Client: The target is a low molecular weight phosphatase family protein from Gammaproteobacteria.

Target sequence: MKKVLFLCTGNYYRSRMAEEYFNHLCQEANLDYHADSRGISQSLEGNGNVGNIAHEVVEILKAIAVTCHSQNRKPISVSPQDFVEYDHIIALDRTEHLPMLNENFAAFADRVHYLNVGDVHVEPVYVAVVKLVKQIDSLFHNLNAGDKAF

Starting binder: MSEKDRKYARIRFARLVAYFLGLEVSQEQARAFFSRLKAAERESGKISFEDLRRILRDSGIDPDDIKDPEEMDSSEEGEEFLREFAAFLDDIDD

Folding the sequences together gives this model.
């Protein structure tokens, strides 16, 4: 079984949706992959996020008929061990996440692939979600065909 | 991409558009909605808010249930929504 790690800043919204959606596609196609998600920020308390997962993530997944399996777990910060455990590591917004990874995880930053899914202050939520779904579909298609992820 | 995968991608797209309009739709409604959206986009090259309302109605979805329709139609958010929506339709295989 191969493993995918999705990263965003807080592991509260974007990376949670990516994890759940990718795993849903794998289950439907019997692709022997599993995704997890983590936050690049090492300080997840007091960041204004309430509860385990953004409520809108659960609602969007429900709207597209994807079961959310992780809604009872809290956000989790990425650790150095995670970078060696996963076959593919994907950070959702290069502009935001590349500097963060270079600051705290510089040894691993060149292993990470970057998408362009911005936070709520960068672009409207519907734009970010549409881009996320499209880019996860592309990733899944490549892996399911036996091609390179990127 | 298999034809099954394409079918599900189309339904997911339609459900996503409906969600951001504040609408709940069935799988059958989502399928009809996507088909009509794509046909309208091919015919005219763009989707106006008036077109969107007609297509929803023809798909069995009450367009009066759209969340904040007057603000959506005339707002910067509404304009960007329709522009991104049309661009994404161009990317989806038939």
């Amino acid at each position: 079984m191969k493993k995918v790690l999705f990263l965003c800043t807080g592991n509260y919204y974007r990376s949670r949706m990516a994890e759940e959606y990718f795993n849903h596609l794998c289950q439907e196609a019997n692709l022997d992959y599993h995704a997890d998600s983590r936050g690049i920020s090492q300080s997840l308390e007091g960041n204004g996020n309430v509860g385990n997962i953004a409520h809108e993530v659960v609602e969007i997944l429900k709207a597209i008929a994807v079961t959310c399996h992780s809604q009872n777990r809290k956000p989790i910060s990425v650790s150095p061990q995670d970078f060696v455990e996963y076959d593919h590591i994907i950070a959702l917004d290069r502009t935001e996440h590349l500097p963060m990874l270079n600051e705290n995880f510089a040894a691993f930053a060149d292993r990470v692939h970057y998408l362009n899914v911005g936070d709520v202050h960068v672009e409207p939520v519907y734009v970010a979600v549409v881009k996320l779904v499209k880019q996860i579909d592309s990733l899944f298609h490549n892996l399911n065909a036996g091609d390179k992820a990127f | 991409m298999s034809e099954k995968d394409r079918k599900y991608a189309r339904i997911r797209f339609a459900r996503l558009v409906a969600y951001f309009l504040g609408l709940e739709v069935s799988q059958e409604q989502a399928r009809a909605f996507f088909s009509r959206l794509k046909a309208a986009e091919r015919e005219s090259g763009k989707i106006s808010f008036e077109d969107l309302r007609r297509i929803l109605r023809d798909s069995g979805i009450d367009p009066d249930d759209i969340k904040d329709p007057e603000e959506m139609d005339s707002s910067e958010e509404g304009e960007e929504f329709l522009r991104e929506f049309a661009a994404f339709l161009d990317d989806i295989d038939d």

Consultant: The structures and binding effects, however plausible, are computed predictions, not measurements.

Client: The binder's Phe20 sits in helix 1, against the target's Ile60, Val125, Tyr126 and Val129. Is Phe20Arg predicted to bind more tightly than the starting design?

Consultant: No; predicted binding is far weaker. Arg20 keeps only Tyr126, the binder shifts, and its Phe81 loses a backbone hydrogen bond to Tyr126. A flexible, charged side chain probably suits this nonpolar patch poorly.

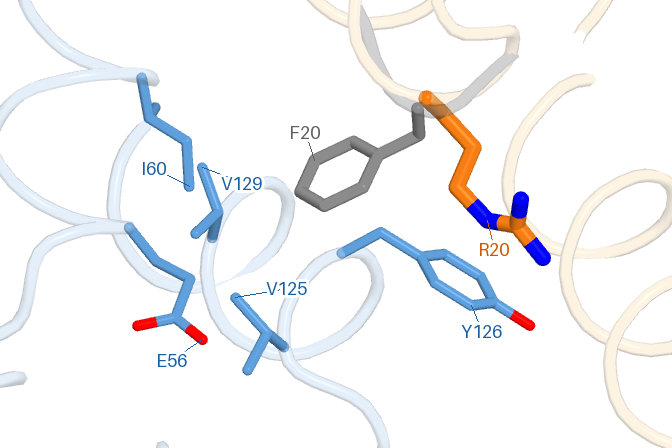
Phe20Arg near the target's Ile60, Val125, Tyr126 and Val129, with the old side chain gray, the new orange and target residues blue. These views use one predicted model apiece and draw its polar contacts as dashes; the text follows the consensus of the predictions, so the two can differ.

Client: Neighboring Tyr19 lies against the target's Glu59, Ile60 and Ala63. Good or bad for binding: Tyr19Leu?

Consultant: Very bad, as predicted. No reliable binding arrangement emerges. Leucine may lack the reach and flat face to cover that surface.

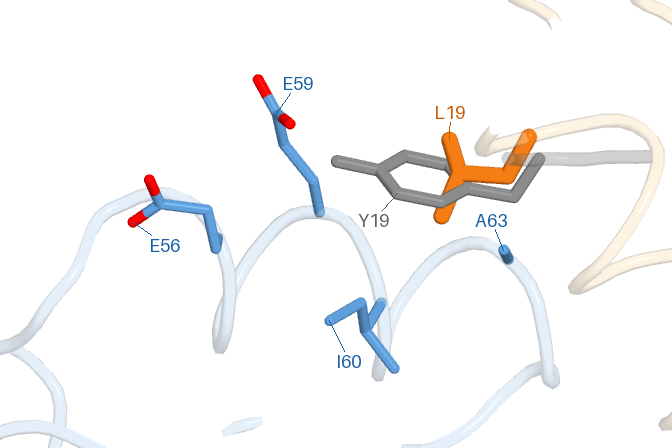
Tyr19Leu beside the target's Glu56, Glu59, Ile60 and Ala63.

Client: In helix 4, Glu80 only grazes the target's Pro124, Tyr126 and Val127. Is binding impaired by Glu80Arg?

Consultant: Not at all; predicted binding is enhanced, making this the incumbent. Arg80 settles against Pro124, although the binder's Phe88 leaves the target's Lys134. Arginine's longer chain may cover proline better, and its charge may suit the target's nearby Glu123, though no salt bridge appears.

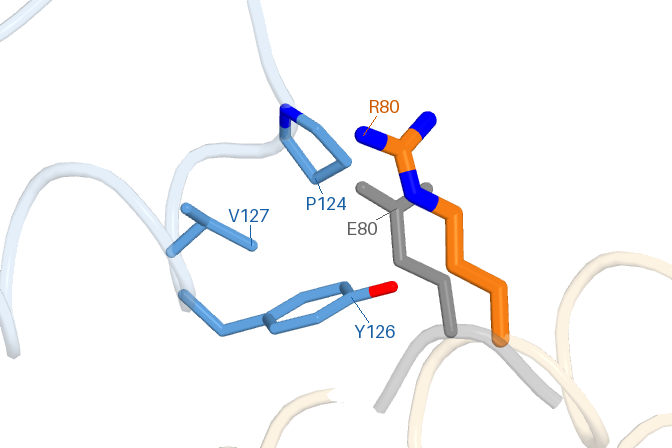
Glu80Arg with the target's Pro124, Tyr126 and Val127.

Client: Tyr19 covers the target's Glu59, Ile60 and Ala63, and Phe20 the patch around Val125. How's binding affected by Tyr19Asp+Phe20Tyr?

Consultant: Very negatively in the prediction, with no dependable placement. Aspartate would remove a ring and bring negative charge near Glu59, but this candidate cannot separate the substitutions.

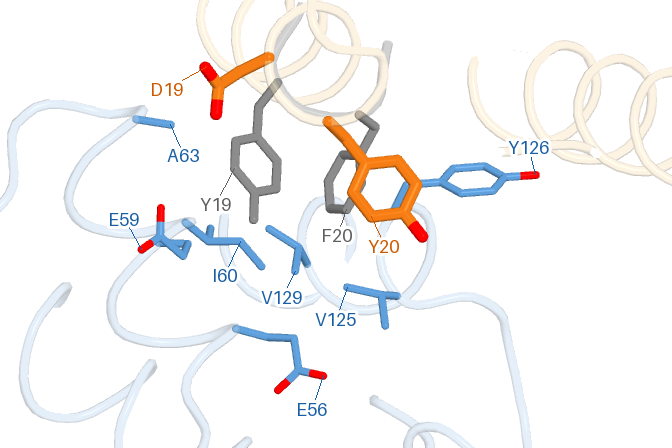
Tyr19Asp+Phe20Tyr with the target's Glu59, Ile60, Ala63 and Tyr126.

Client: Does Phe20Tyr alone, changing the ring against the target's Ile60, Val125, Tyr126 and Val129, bind more tightly than the incumbent?

Consultant: No, predicted binding is essentially unchanged, so Phe20 stays. Tyr20 retains only Tyr126, so the contacts don't explain the tolerance, though keeping an aromatic ring may. This points to Tyr19Asp as the previous candidate's problem.

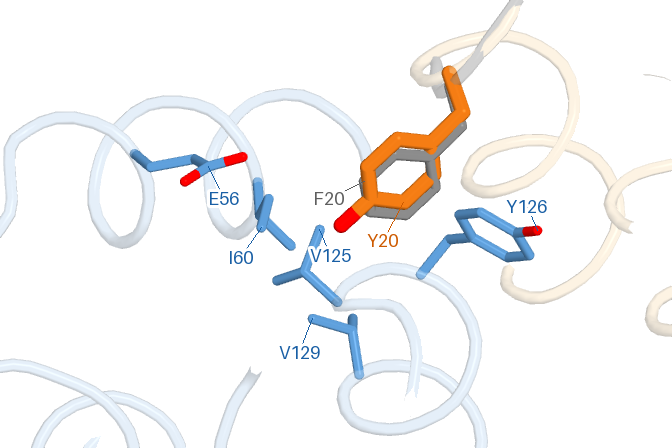
Phe20Tyr near the target's Ile60, Val125, Tyr126 and Val129.

Client: In helix 1, Arg12 hydrogen-bonds to the target's Tyr21, rests on it and Ile64, and forms a salt bridge with Asp137. Phe13 touches the target's Val130. Good or bad: Arg12Lys+Phe13Leu?

Consultant: Predicted to be very bad. Lys12 keeps Tyr21 and Asp137 but loses Ile64, while Leu13 still meets Val130. So modest a contact change hardly explains the drop, and neither substitution can be singled out.

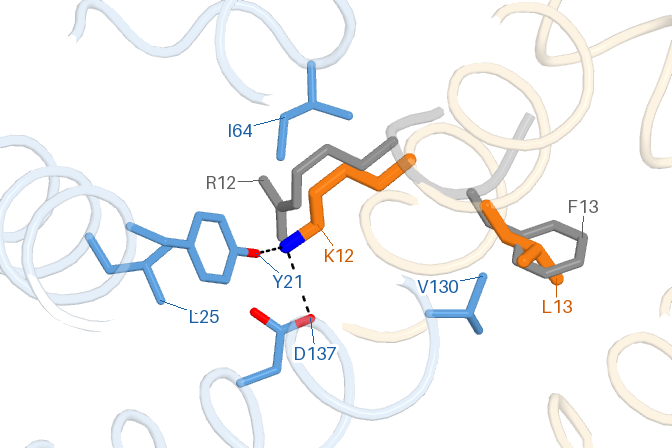
Arg12Lys+Phe13Leu with the target's Tyr21, Ile64, Val130 and Asp137.

Client: In helix 4, Glu84 touches the target's Tyr126 and Val127, and Phe88 its Val127, Val130 and Lys131. Is binding impaired by Glu84Gln+Phe88Ile?

Consultant: Yes, it's predicted to be impaired. Gln84 keeps only Val127 and Ile88 only Val130. The binder's Glu77 gains a hydrogen bond to Tyr126, but its Arg80 leaves Pro124. Thinner packing along the helix probably accounts for the pair's cost.

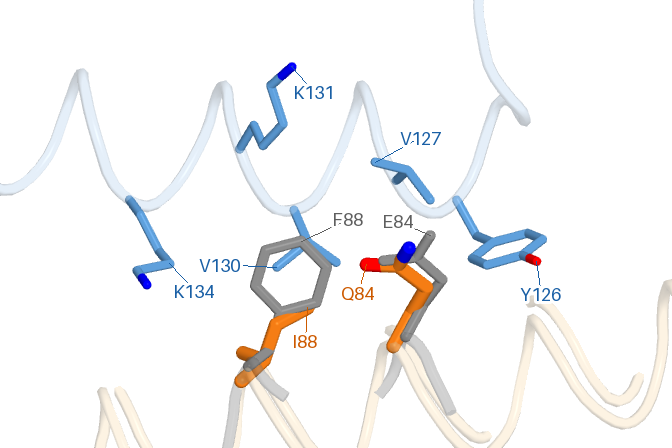
Glu84Gln+Phe88Ile with the target's Tyr126, Val127, Val130 and Lys131.

Client: Arg15, in helix 1, lies across the target's Ala63 and Ile64. Phe81, in helix 4, rests on the target's Tyr126 and makes a backbone hydrogen bond to it. How's binding affected by Arg15Tyr+Phe81Met?

Consultant: Predicted binding falls sharply, and the binder's position becomes uncertain. Both contacting helices are altered, so either substitution could be responsible.

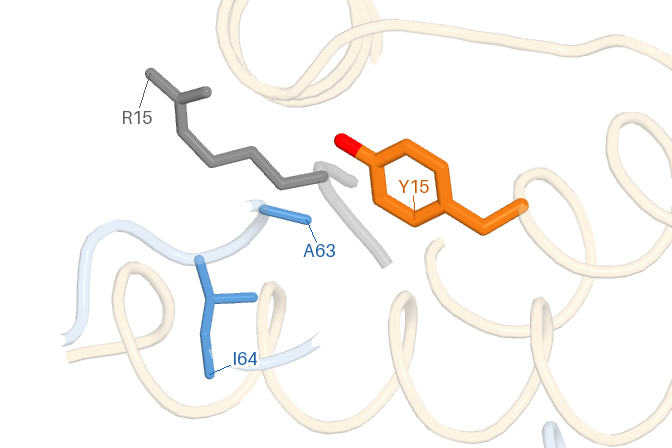
Arg15Tyr, overlaid on the earlier complex, by the target's Ala63 and Ile64.

Client: Arg15 touches the target's Ala63 and Ile64, and adjacent Leu16 its Ile64 and Val129. Does Arg15Ala+Leu16Arg bind more tightly than the incumbent?

Consultant: No; it's expected to bind far more weakly, with no convincing docked arrangement. Shortening one side chain and putting charge among nonpolar residues could each hurt.

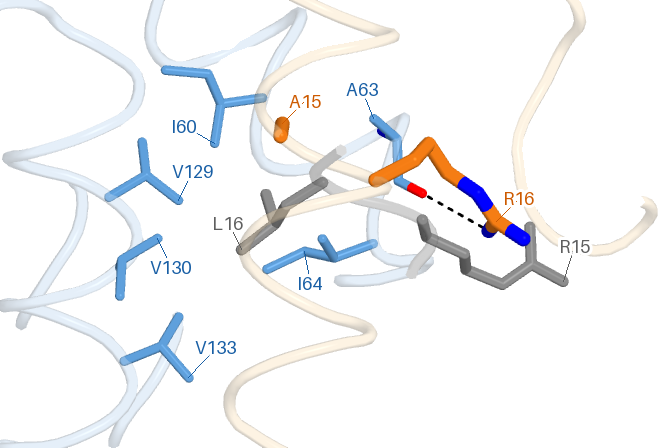
Arg15Ala+Leu16Arg with the target's Ala63, Ile64 and Val129.

Client: Good or bad: Arg15Ala alone, at that same contact with the target's Ala63 and Ile64?

Consultant: Very bad in the prediction, again without a reliable placement. Arginine's long hydrocarbon stem probably provides packing that alanine cannot. This substitution suffices for a large loss, leaving Leu16Arg's own effect unknown.

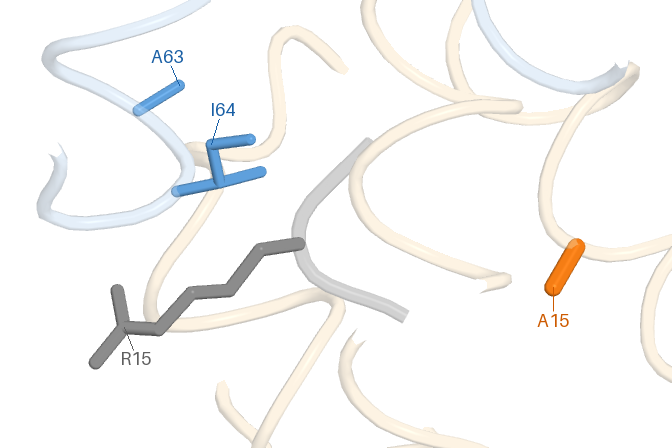
Arg15Ala, overlaid on the earlier complex, by the target's Ala63 and Ile64.

Client: The binder's Phe33, in helix 2, and Ile47, in a loop, make no consistent target contact. Is binding impaired by Phe33Leu+Ile47Val?

Consultant: No, predicted binding is preserved, and the incumbent stays. Neither new residue engages the target, though the binder's Phe20 slips off the target's Ile60. Conservative changes away from the interface seem tolerable here.

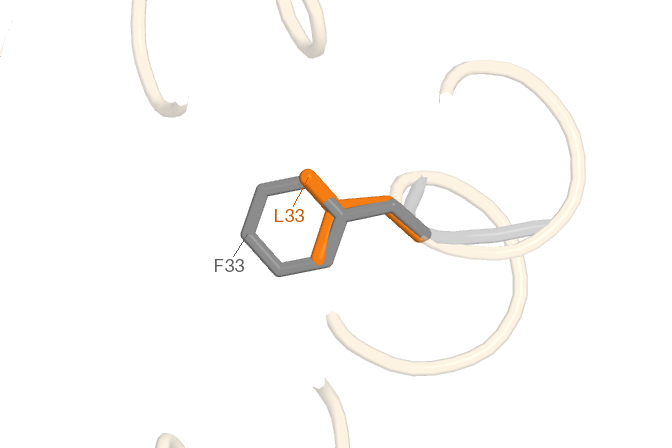
Phe33Leu, with no target residue near enough to draw.

Client: Phe88 rests on the target's Val127, Val130 and Lys131. How's binding affected by Phe88Tyr?

Consultant: It isn't, really, in the prediction, so Phe88 remains. Tyr88 keeps Val130 and trades the others for Lys134. The ring probably does similar work either way.

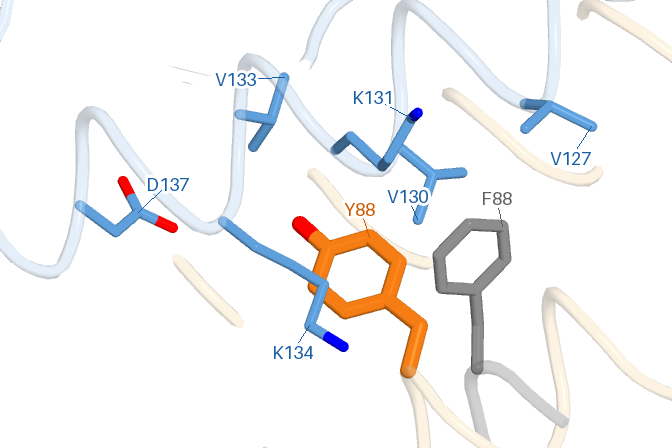
Phe88Tyr with the target's Val127, Val130, Lys131 and Lys134.

Client: Arg12 engages the target's Tyr21, Ile64 and Asp137, and Phe88 the surface around Val130. Does Arg12Tyr+Phe88Tyr bind more tightly than the incumbent?

Consultant: No; predicted binding is much weaker. Tyr12 touches the target's Tyr21 and Leu25 and hydrogen-bonds to His24, while Tyr88 hydrogen-bonds to Asp137. Despite further new contacts, position 12 loses its salt bridge, its hydrogen bond to Tyr21 and its Ile64 contact, and the binder's Glu84 and Phe85 leave Tyr126. Since Phe88Tyr alone is neutral, Arg12Tyr is the likelier cause.

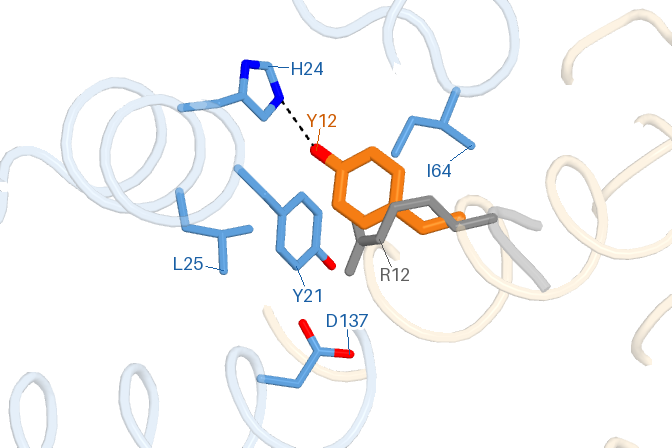
Arg12Tyr with the target's Tyr21, His24, Leu25, Ile64 and Asp137.

Client: Asp5, in helix 1, has no lasting target contact, while Glu84 touches the target's Tyr126 and Val127. Good or bad: Asp5Glu+Glu84Val?

Consultant: Good, by prediction; this becomes the incumbent. Glu5 just brushes the target's Asn144, and Val84 meets Tyr126 and Val130. The binder's Tyr8 gains packing and its Arg12 a salt bridge, both with the target's Glu28. Its Glu77 hydrogen-bonds to Tyr126, while Phe88 loses Lys131. Valine plausibly suits this nonpolar surface better than a carboxylate, but the credit belongs to the pair.

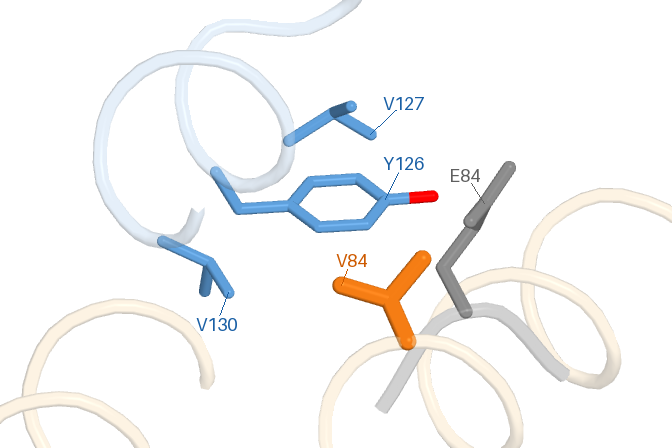
Glu84Val with the target's Tyr126, Val127 and Val130.

Client: Phe20 still sits against the target's Ile60, Val125, Tyr126 and Val129. Is binding impaired by Phe20Leu?

Consultant: Yes, severely, in the prediction, and no trustworthy complex emerges. With tyrosine tolerated but leucine and arginine not, this site seems to need an aromatic ring rather than just a nonpolar side chain.

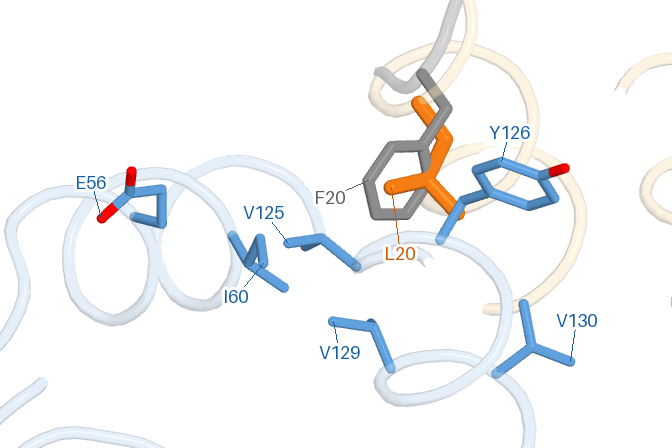
Phe20Leu near the target's Ile60, Val125, Tyr126 and Val129.

Client: Arg15 lies on the target's Ala63 and Ile64. Tyr19 covers its Glu59, Ile60 and Ala63 and now hydrogen-bonds to Glu56. How's binding affected by Arg15Tyr+Tyr19Arg?

Consultant: Very negatively, as modelled, with no well-defined placement. Arginine might seem to suit the glutamates, but this swap loses the ring at 19 and alters 15, so the cause is unresolved.

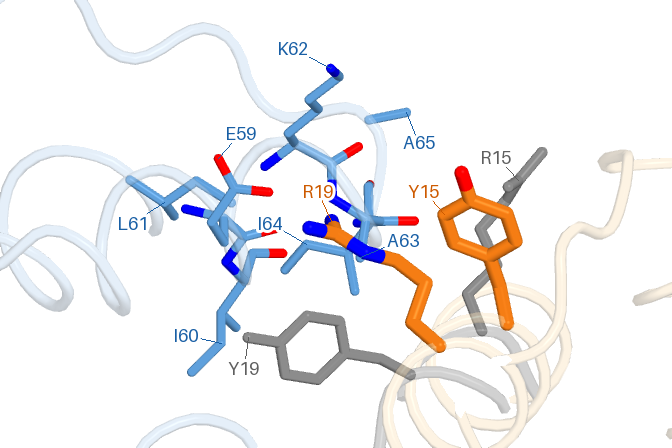
Arg15Tyr+Tyr19Arg, overlaid on the earlier complex, by the target's Glu59, Ile60, Ala63 and Ile64.

Client: Does Arg15Tyr alone, replacing the side chain on the target's Ala63 and Ile64, bind more tightly than the incumbent?

Consultant: No; predicted binding is far weaker. Tyr15 finds no consistent contact and the binder shifts, its Tyr19 losing the hydrogen bond to the target's Glu56 and its Phe88 leaving Val133. Since alanine also fares badly, arginine's flexible reach or charge probably matters. This substitution could explain both pairs containing it, so Phe81Met and Tyr19Arg remain unjudged.

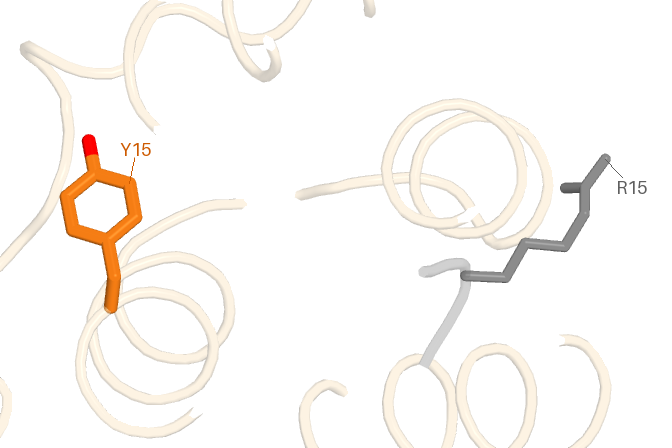
Arg15Tyr in an overlay of the two designs, with no target residue near enough to draw.

Client: Which design is best overall?

Consultant: The one carrying Asp5Glu+Glu80Arg+Glu84Val. It is predicted to bind far better than the start, with a confidently modelled interface.

Final binder: MSEKERKYARIRFARLVAYFLGLEVSQEQARAFFSRLKAAERESGKISFEDLRRILRDSGIDPDDIKDPEEMDSSEEGERFLRVFAAFLDDIDD

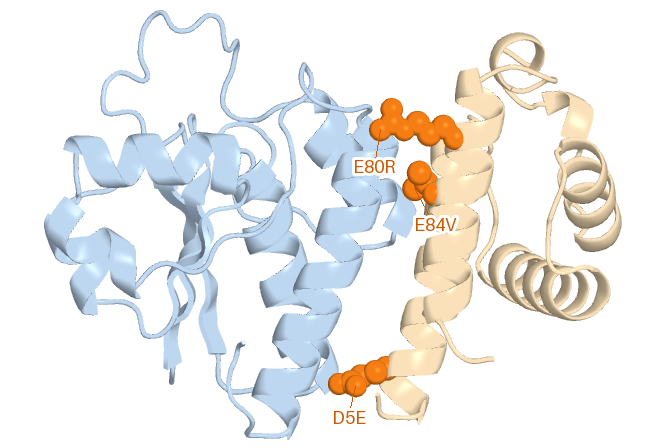
The final complex, target pale blue and binder pale orange, with side chains that differ from the start as orange spheres.

Client: What does this target want from a binder?

Consultant: The predictions favor an interface carried by helices 1 and 4. In helix 1, they favor Arg15 across the target's Ala63 and Ile64, Tyr19 over Ile60 with its hydrogen bond to Glu56, and an aromatic ring at 20 by Tyr126. Arg12, engaging the target's Tyr21 and Glu28, and nonpolar Leu16 look worth keeping, though they change only in pairs.

In helix 4, they favor Arg80 against the target's Pro124, and phenylalanine or tyrosine at 88 over Val130. The binder's Phe81, Val84 and Phe85 gather around the target's Tyr126, though valine's benefit is seen only alongside Glu5. Its Glu77 adds a hydrogen bond to Tyr126, and Asp91 a salt bridge to Lys134.

The predictions argue against losing the rings at 19 or 20, replacing Arg15 with alanine or tyrosine, and assuming that new contacts make up for lost ones.